# Shaping a nanobody against a head decoration protein

The target is a head decoration protein from a Neisseriales bacterium, or possibly one domain of it. The binder is a 118-residue nanobody.

Target sequence: MEVKMPNVFKDEYQNYDNLLTEATVKYTTGTETLQKGNKLKRGAVLGYISGTDKVTLVNKGATDTSKSVYCILATDIDATDKDMVVPVYYSGGFNTRNLTFGGNDTYKDHKLSARLVSIFFNSIPRG

Starting nanobody: QVQLVESGGGLVQPGGSLRLSCVASGFTYSFYIMNWFRQAPGKEREFVAGVQGFYDEIYYADSVKGRFTVSRDDAKNTVYLQMNSLKPEDTGVYYCKRRERGRSDSLWGQGTQVTVSS

Folding the sequences together gives this model.
């Protein structure tokens, strides 16, 4: 039994037996059309609207497909008066403190479904 | 390349039923959006129903809710549109449209004619 604790965090927990893979999920990106009526900040969590091929702020209470996580907004945007083509993330790890959701939703409402599409909500301690 | 082929259209009397199929061939990804659209003569193409394949989340236009049902068979790479209680206003060419998450382009099928008349 090895109890050499001071050095264990870095050198001895490395992937010396190749069991471990890269710890970070790759960020993949693209563009989507944000539906008019949305004024959002970078980190807004977006759902997809079947029929229009647009995205809008995710809302668990929606009666369409926008109730489920599709992508994450990559920039601040004001689409109040018109649809806007916007940059988005399709995958990666995101700090829950920087995410926004529609209605009364929190990251806990969407964590499992987002994970299924390679979007991971990470609660990072205040630093 | 993904290719889409619709089938199952035809002539039916009001109150009748039809089942449309949209078969996707080629390499496909597990997360996709498949939508049915229709176009009546002299009108713009309109959304009918759709599914997000991975979540199995389905949405219907108000005009078809309760009458049309979307389903799928992943083993056959096929999405179905079951159309019941058909009305003359359902007449048109029905198209399937596939969009994969992370791509901005969409693929369209060739369309299949549905005619509802007495």
């Amino acid at each position: 039994m090895e109890v050499k604790m001071p050095n264990v965090f870095k050198d001895e927990y490395q992937n010396y037996d190749n069991l471990l893979t890269e710890a970070t999920v790759k960020y993949t990106t693209g563009t989507e059309t944000l539906q008019k009526g949305n004024k959002l900040k970078r980190g807004a969590v977006l759902g997809y609207i079947s029929g229009t091929d647009k995205v809008t702020l995710v809302n668990k209470g929606a009666t369409d497909t926008s109730k489920s996580v599709y992508c994450i907004l990559a920039t601040d945007i004001d689409a109040t008066d018109k649809d806007m083509v916007v940059p988005v993330y399709y995958s990666g790890g995101f700090n829950t403190r920087n995410l926004t959701f529609g209605g009364n939703d929190t990251y806990k409402d969407h964590k499992l479904s987002a994970r299924l599409v390679s979007i991971f909500f990470n609660s990072i301690p205040r630093g | 390349q993904v290719q889409l082929v619709e089938s199952g259209g035809g002539l039916v009397q009001p109150g009748g039923s039809l089942r449309l199929s949209c078969v996707a061939s080629g390499f496909t990804y597990s997360f996709y959006i498949m939508n049915w659209f229709r176009q009546a003569p002299g009108k713009e193409r309109e959304f009918v129903a759709g599914v997000q394949g991975f979540y199995d989340e389905i949405y219907y236009a108000d005009s078809v809710k309760g009458r049309f049902t979307v389903s799928r068979d992943d083993a056959k790479n096929t999405v179905y549109l079951q159309m019941n209680s058909l009305k003359p206003e359902d007449t048109g060419v029905y198209y399937c449209k596939r969009r994969e998450r992370g791509r901005s382009d969409s693929l369209w099928g060739q369309g299949t004619q549905v005619t509802v008349s007495s």

Residues are numbered sequentially along each chain, not by an antibody scheme. The site on the target includes strand residues E32, Y48, Y70 and Y90, loop residues S50, G51, D53, S68 and V69, and helical residues T65, K67, S113, L116 and V117. The nanobody meets it with all three CDR loops and a little framework.

Every structure and outcome here is a model's prediction, and none comes from an experiment. Each candidate is built on the working design, the best so far, and compared with it.

## 1. F31Y + I33G

Both mutations are in CDR1, where F31 has no steady target contact and I33 packs against the target's Y48 and Y70.

The candidate scores far below the starting design, and the model cannot place it with confidence. Glycine leaves no side chain to cover the two tyrosine rings, which is a plausible cause, though F31Y may contribute.

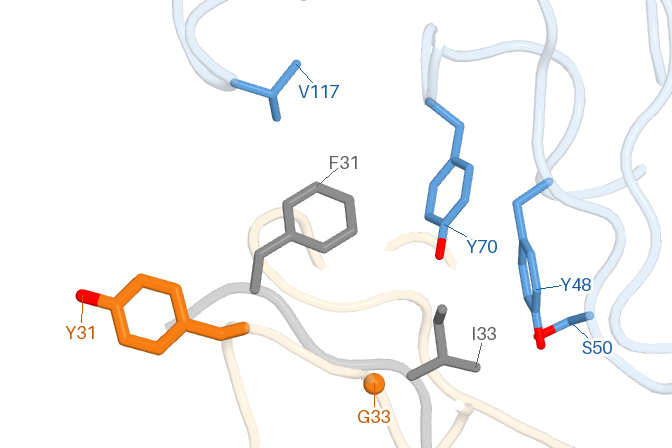
F31Y + I33G overlaid on the earlier pose near target Y48 and Y70, with old side chains gray, new ones orange and target residues blue. Here and below, any dashes link polar atoms that lie close in one sampled model; only those that persist from model to model count as bonds in the text.

## 2. Y55K + E57I

In CDR2, Y55 lies against the target's S68 and S113 and hydrogen-bonds to the backbone of V69. Its neighbor E57 touches target K67 and hydrogen-bonds to S68.

The score hardly moves, so the starting design stays. K55 keeps the backbone bond and leans on target L116, while I57 rests on T65, which the binder's Q52 stops packing against. The new contacts seem to offset the old ones.

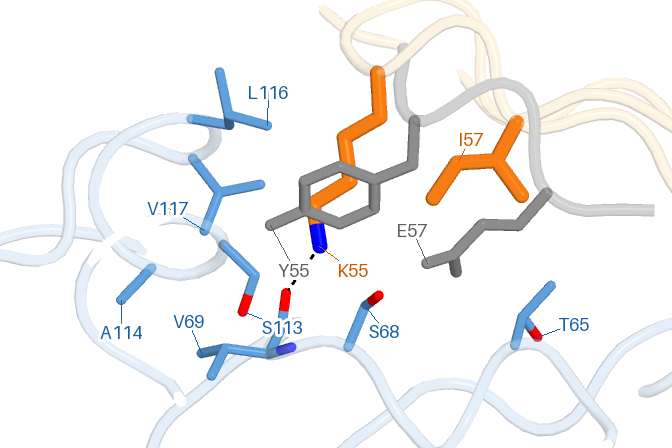
Y55K + E57I beside target T65, S68, V69, S113 and L116.

## 3. Y55I

This time Y55 changes alone, giving up the ring that meets target S68 and S113 and the hydroxyl available to V69.

By the model, the candidate is about as likely to bind as before, and it is not kept. I55 packs against target L116 without the backbone bond. Hydrophobic contact with the helix appears to be a fair substitute.

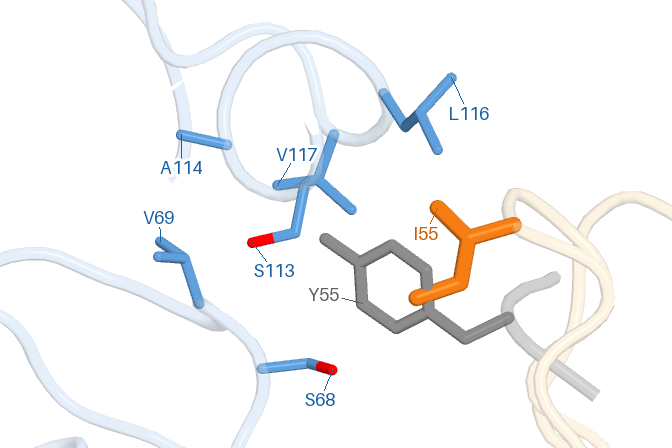
Y55I near target S68, V69, S113 and L116.

## 4. G50A + R99E

The binder's G50, in CDR2, has no regular contact with the target. R99, in CDR3, forms a salt bridge with target E32.

The modelled interface deteriorates badly, leaving no reliable pose. Reversing the charge would put a carboxylate near the target's acidic E32 and D53, so repulsion is a likely cause. The added methyl at position 50 could also matter.

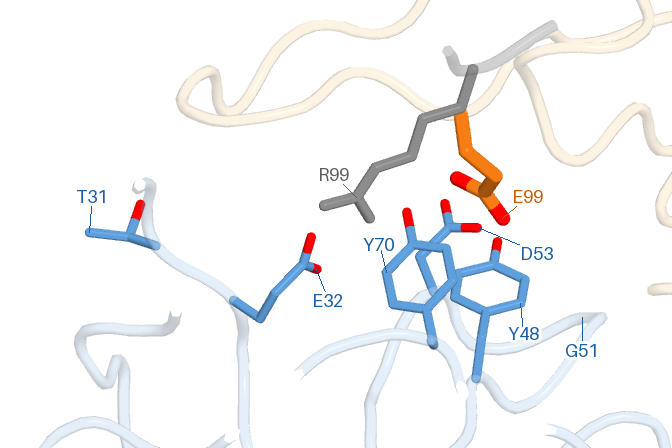
R99E overlaid on the earlier pose, near target E32, D53 and Y70.

## 5. Q52G + R99K

Q52 in CDR2 rests on target T65 and hydrogen-bonds to its backbone. R99 again starts from its salt bridge to E32.

This pair scores below the working design, with an uncertain placement on the target. Lysine keeps the charge but lacks arginine's reach and broad hydrogen-bonding head, while glycine has no side chain to offer T65. Either loss could be responsible.

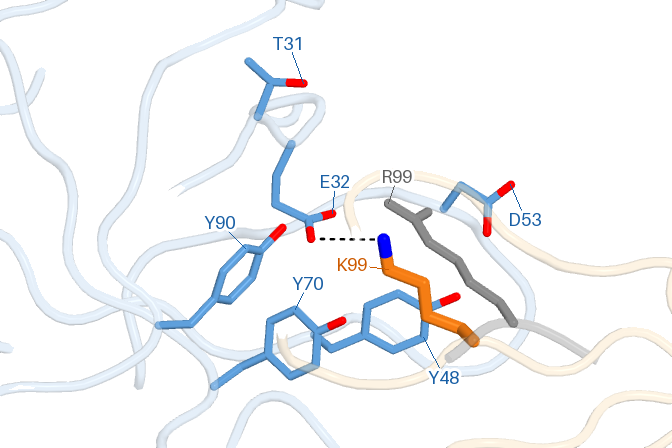
R99K near target E32, D53 and Y70.

## 6. I33Y

The CDR1 isoleucine that sits on target Y48 and Y70 becomes a tyrosine.

The result is essentially a tie, and isoleucine stays. Y33 covers the same rings, and the framework's F37 picks up a contact with target G51. This spot apparently accepts either an aliphatic or an aromatic surface.

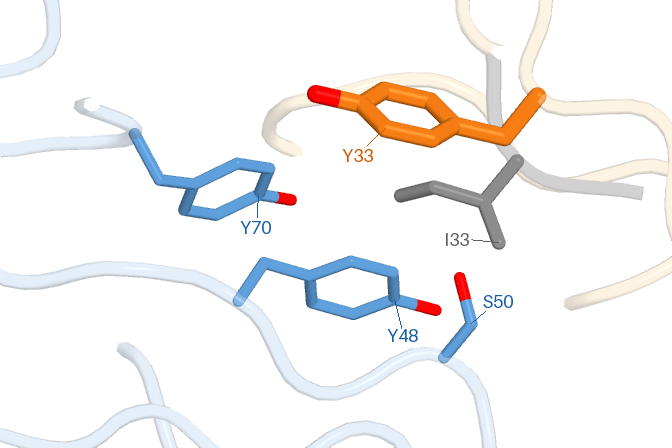
I33Y with target Y48, S50 and Y70.

## 7. R99A + R101T

Two CDR3 arginines change together. R99 pairs with target E32, while R101 lies along Y70, Y90 and V117 and hydrogen-bonds to their backbones.

The model finds this candidate much less likely to bind and settles on no convincing pose. Alanine cannot form the salt bridge, and threonine is probably too short to span the arginine's partners. How the loss divides between them is unknown.

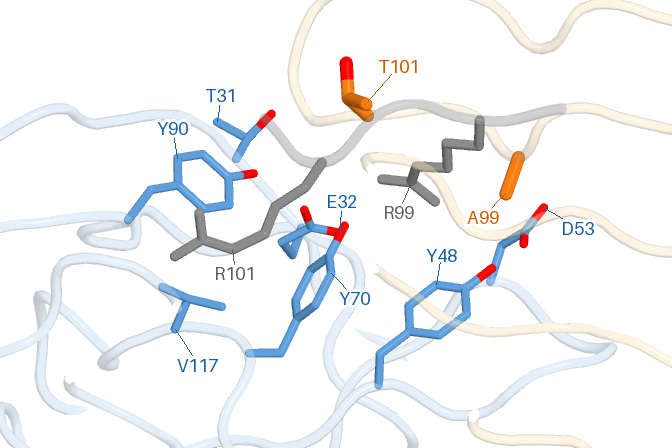
R99A + R101T overlaid on the earlier pose, with target E32, D53, Y70, Y90 and V117.

## 8. Y59H + R101K

Y59 in CDR2 leans on target D64 and T65. R101 supplies packing and backbone hydrogen bonds at Y70, Y90 and V117.

The candidate comes out level with the working design and is set aside. K101 reproduces the arginine's contacts, H59 touches target S50 instead, and the binder's F37 meets G51. Position 101 seems able to manage with another long side chain ending in a hydrogen-bond donor.

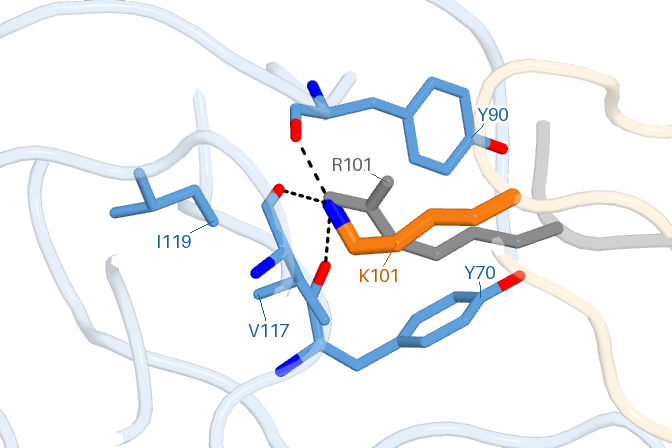
R101K among target Y70, Y90, V117 and I119.

## 9. I33K

Lysine replaces the binder's I33, which packs against target Y48 and Y70.

The score falls steeply, and no trustworthy pose remains. With only one mutation, the loss belongs to this position. Since isoleucine and tyrosine both fit, the likely trouble is a flexible, charged side chain where the target's rings favor a largely nonpolar cover.

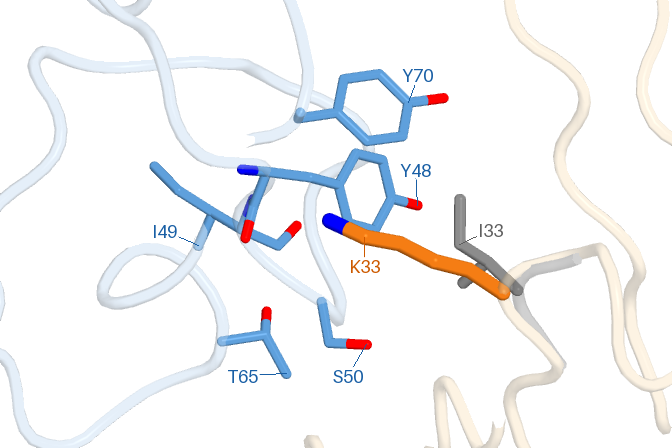
I33K overlaid on the earlier pose, near target Y48, S50 and Y70.

## 10. G102L

G102 in CDR3 only grazes the target's Y70 and Y90.

With leucine there, the candidate is far less likely to bind, by the model, and its position is poorly defined. So light a contact does not explain the loss. The loop may need a backbone shape that glycine allows, or there may be no room for a side chain.

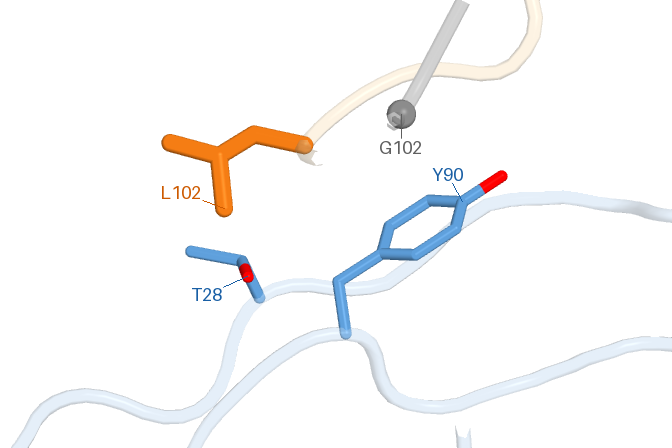
G102L near target T28 and Y90.

## 11. Q52L

The binder's Q52, which packs on target T65 and bonds to its backbone, becomes a nonpolar residue of similar size.

The modelled interface improves, making this the new working design. L52 loses the hydrogen bond but keeps T65 and reaches target Y48. Nearby, the binder's F54 gains packing on target Y70, and Y55 on V69. A more continuous hydrophobic patch appears to be worth more than the polar bond.

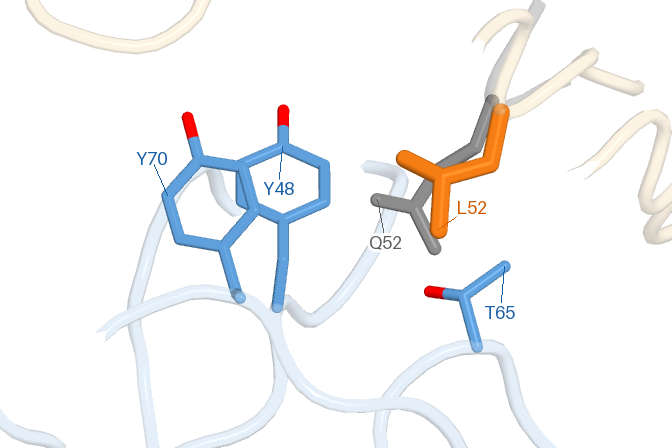
Q52L with target Y48, T65 and Y70.

## 12. Y55Q + R101V

The binder's Y55 now lies against target S68, V69, S113, L116 and V117, bonding to the backbones of V69 and S113. R101 still spans Y70, Y90 and V117.

This candidate scores below the working design. Q55 only brushes the target, and V101 retains packing on V117 alone, without backbone bonds. Both positions have tolerated other residues, but these replacements each give up most of their contact, which probably explains the decline.

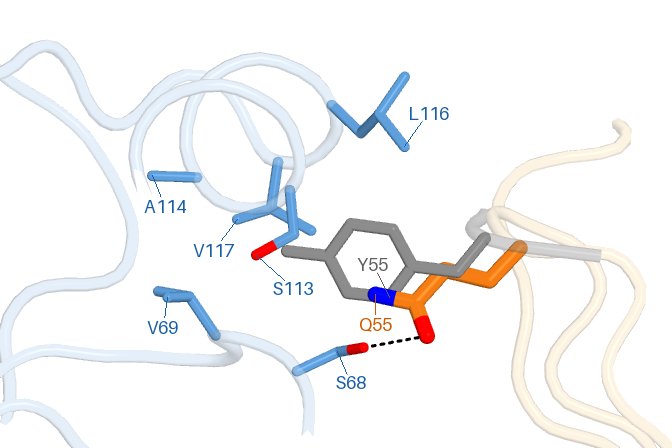
Y55Q near target S68, V69, S113 and L116.

## 13. Y29S + R101Y

Y29 in CDR1 makes no lasting contact with the target. R101 packs along target Y70, Y90 and V117 and bonds to their backbones.

By the model, the pair is more likely to bind, and both mutations are carried forward. Y101 packs on the same residues and keeps the backbone bonds to Y70 and Y90. S29 stays off the target, and the binder's Y55 loses its packing on V117. A rigid ring with a hydroxyl may suit this aromatic pocket, although Y29S could share the credit.

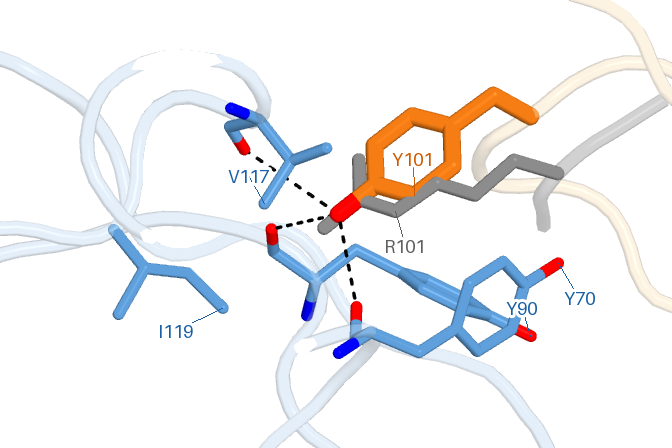
R101Y among target Y70, Y90, V117 and I119.

## 14. F31K + M34L

In CDR1, F31 just brushes target L116, and M34 has no steady contact.

The candidate scores above the working design and takes its place. K31 lightly touches target L116 and S118, while L34 stays out of the interface. These contacts do little to explain the gain. Lysine may suit an exposed rim better than phenylalanine, or leucine may help support the loop.

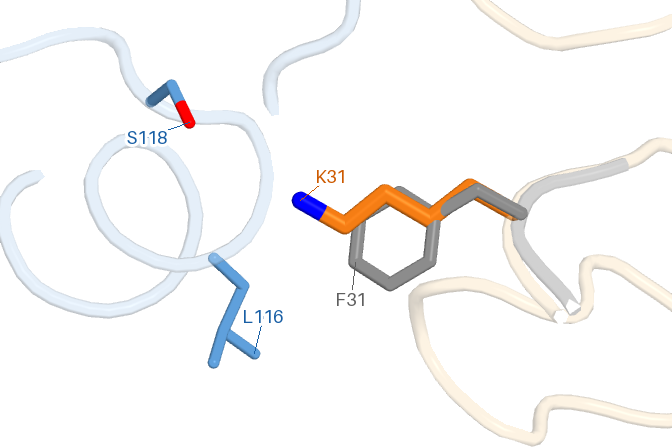
F31K beside target L116 and S118.

## 15. E57T + R103S

The binder's E57 now rests on target T65 and forms a salt bridge with K67. R103 in CDR3 makes only glancing contact with target E32 and Y90.

Little changes in the score, and neither mutation is kept. T57 skims T65, S103 skims Y90, and the binder's Y55 regains packing on V117. The salt bridge to K67 looks dispensable, unless another change is masking its loss.

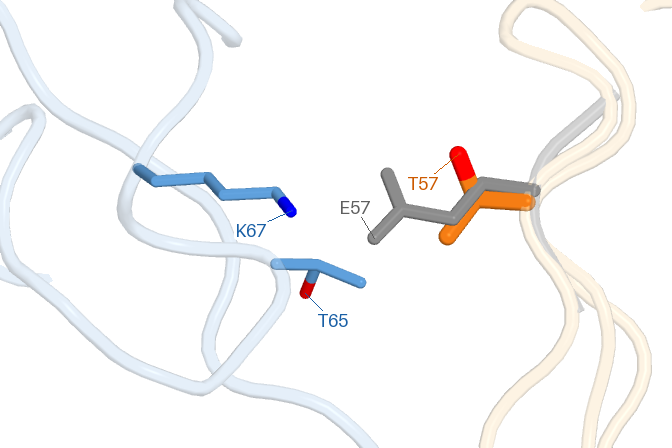
E57T near target T65 and K67.

## 16. L52T + F54I

In CDR2, L52 packs against target Y48 and T65, and F54 against Y70 and V117.

The modelled interface deteriorates sharply. T52 holds only T65, while I54 meets L116 and V117 but leaves Y70. The binder's N35 also loses its hydrogen bond to target Y48, and contacts shift around its Y55, E57 and Y59. Pulling away from both central tyrosines is the likely cost, though neither mutation is tested alone.

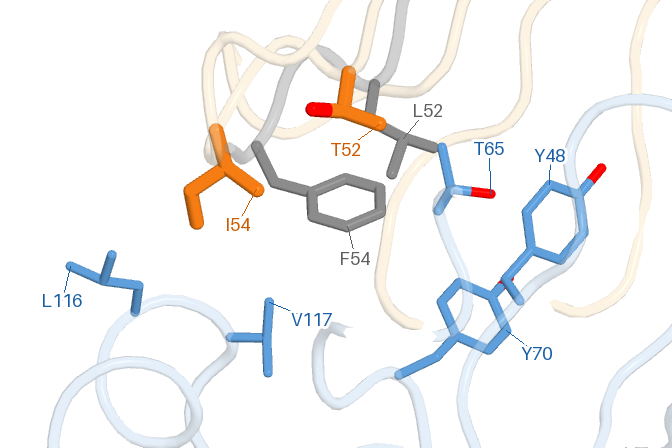
L52T + F54I with target Y48, T65, Y70, L116 and V117.

## 17. K31W + Y59N

The binder's K31 sits lightly by target L116 and S118, and its Y59 packs on S50 and T65.

This pair lands far below the working design. W31 does pack on L116 and V117, and the binder's F37, F47 and Y55 add contacts. However, N59 only grazes the target, and R99 loses a hydrogen bond to target Y70. The bulky tryptophan may displace the binder, or position 59 may miss its ring, given that histidine was tolerated there.

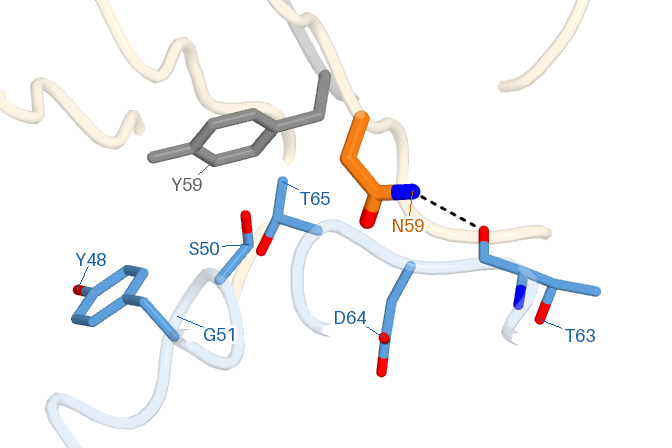
Y59N near target S50, T63, D64 and T65.

## 18. G53T + R103S

G53 in CDR2 has no consistent target contact, and R103 lies at the fringe, just touching target E32 and Y90.

The candidate is much more likely to bind, by the model, and becomes the working design. The contacts do not show why. T53 stays off the target and S103 remains peripheral, while E57 loses packing on target T65 and Y101 loses a backbone bond it had been making to V117. Threonine might stiffen CDR2 in a useful shape. R103S made no net difference alongside E57T, which points toward G53T without isolating it.

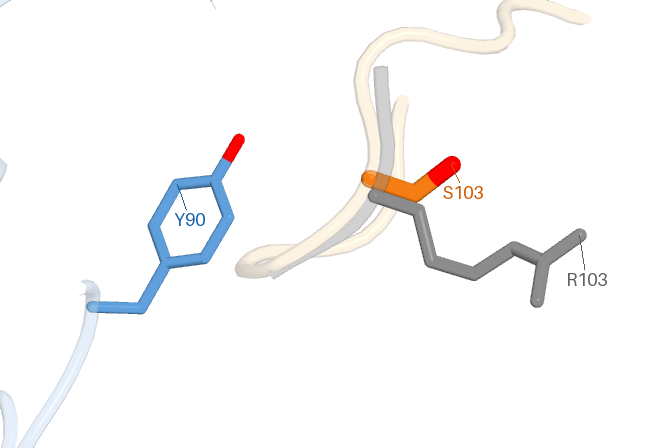
R103S beside target Y90.

## The final design

Candidate 18 is the best overall. It scores far above the starting nanobody and has a confidently predicted interface. It carries Y29S + F31K + M34L + Q52L + G53T + R101Y + R103S, and in this complex K31 hydrogen-bonds to the backbone of target L116.

Final nanobody: QVQLVESGGGLVQPGGSLRLSCVASGFTSSKYILNWFRQAPGKEREFVAGVLTFYDEIYYADSVKGRFTVSRDDAKNTVYLQMNSLKPEDTGVYYCKRREYGSSDSLWGQGTQVTVSS

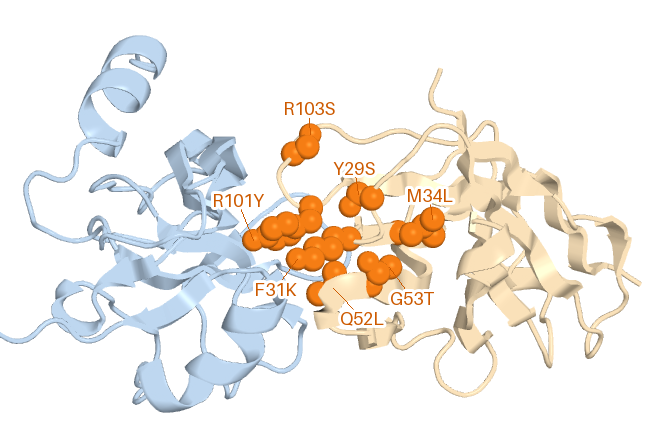
The final complex, with the target pale blue, the binder pale orange and side chains that differ from the start as orange spheres.

## What this target wants

The predictions favor a hydrophobic cover over the target's Y48 and Y70, supplied by isoleucine or tyrosine at binder position 33, leucine at 52 and phenylalanine at 54. Position 101 does best with a side chain that can span target Y70, Y90 and V117 and donate hydrogen bonds to the backbone. Arginine, lysine and tyrosine all serve.

Beside this core, the target's acidic E32 and D53 pair with the binder's R99 and K97. Every candidate that replaces R99 scores lower, though always with a second mutation present. Binder positions 55 and 57 are more forgiving, and a ring at 59 seems the safer choice.

The model disfavors lysine at 33 and leucine in place of G102. Paired mutations also argue, less firmly, against glycine at 33, an acid at 99, short side chains at 52 or 101, and tryptophan at 31. Extra contacts alone do not ensure a higher score, and residues that scarcely meet the target may still matter, perhaps by shaping the loops that do.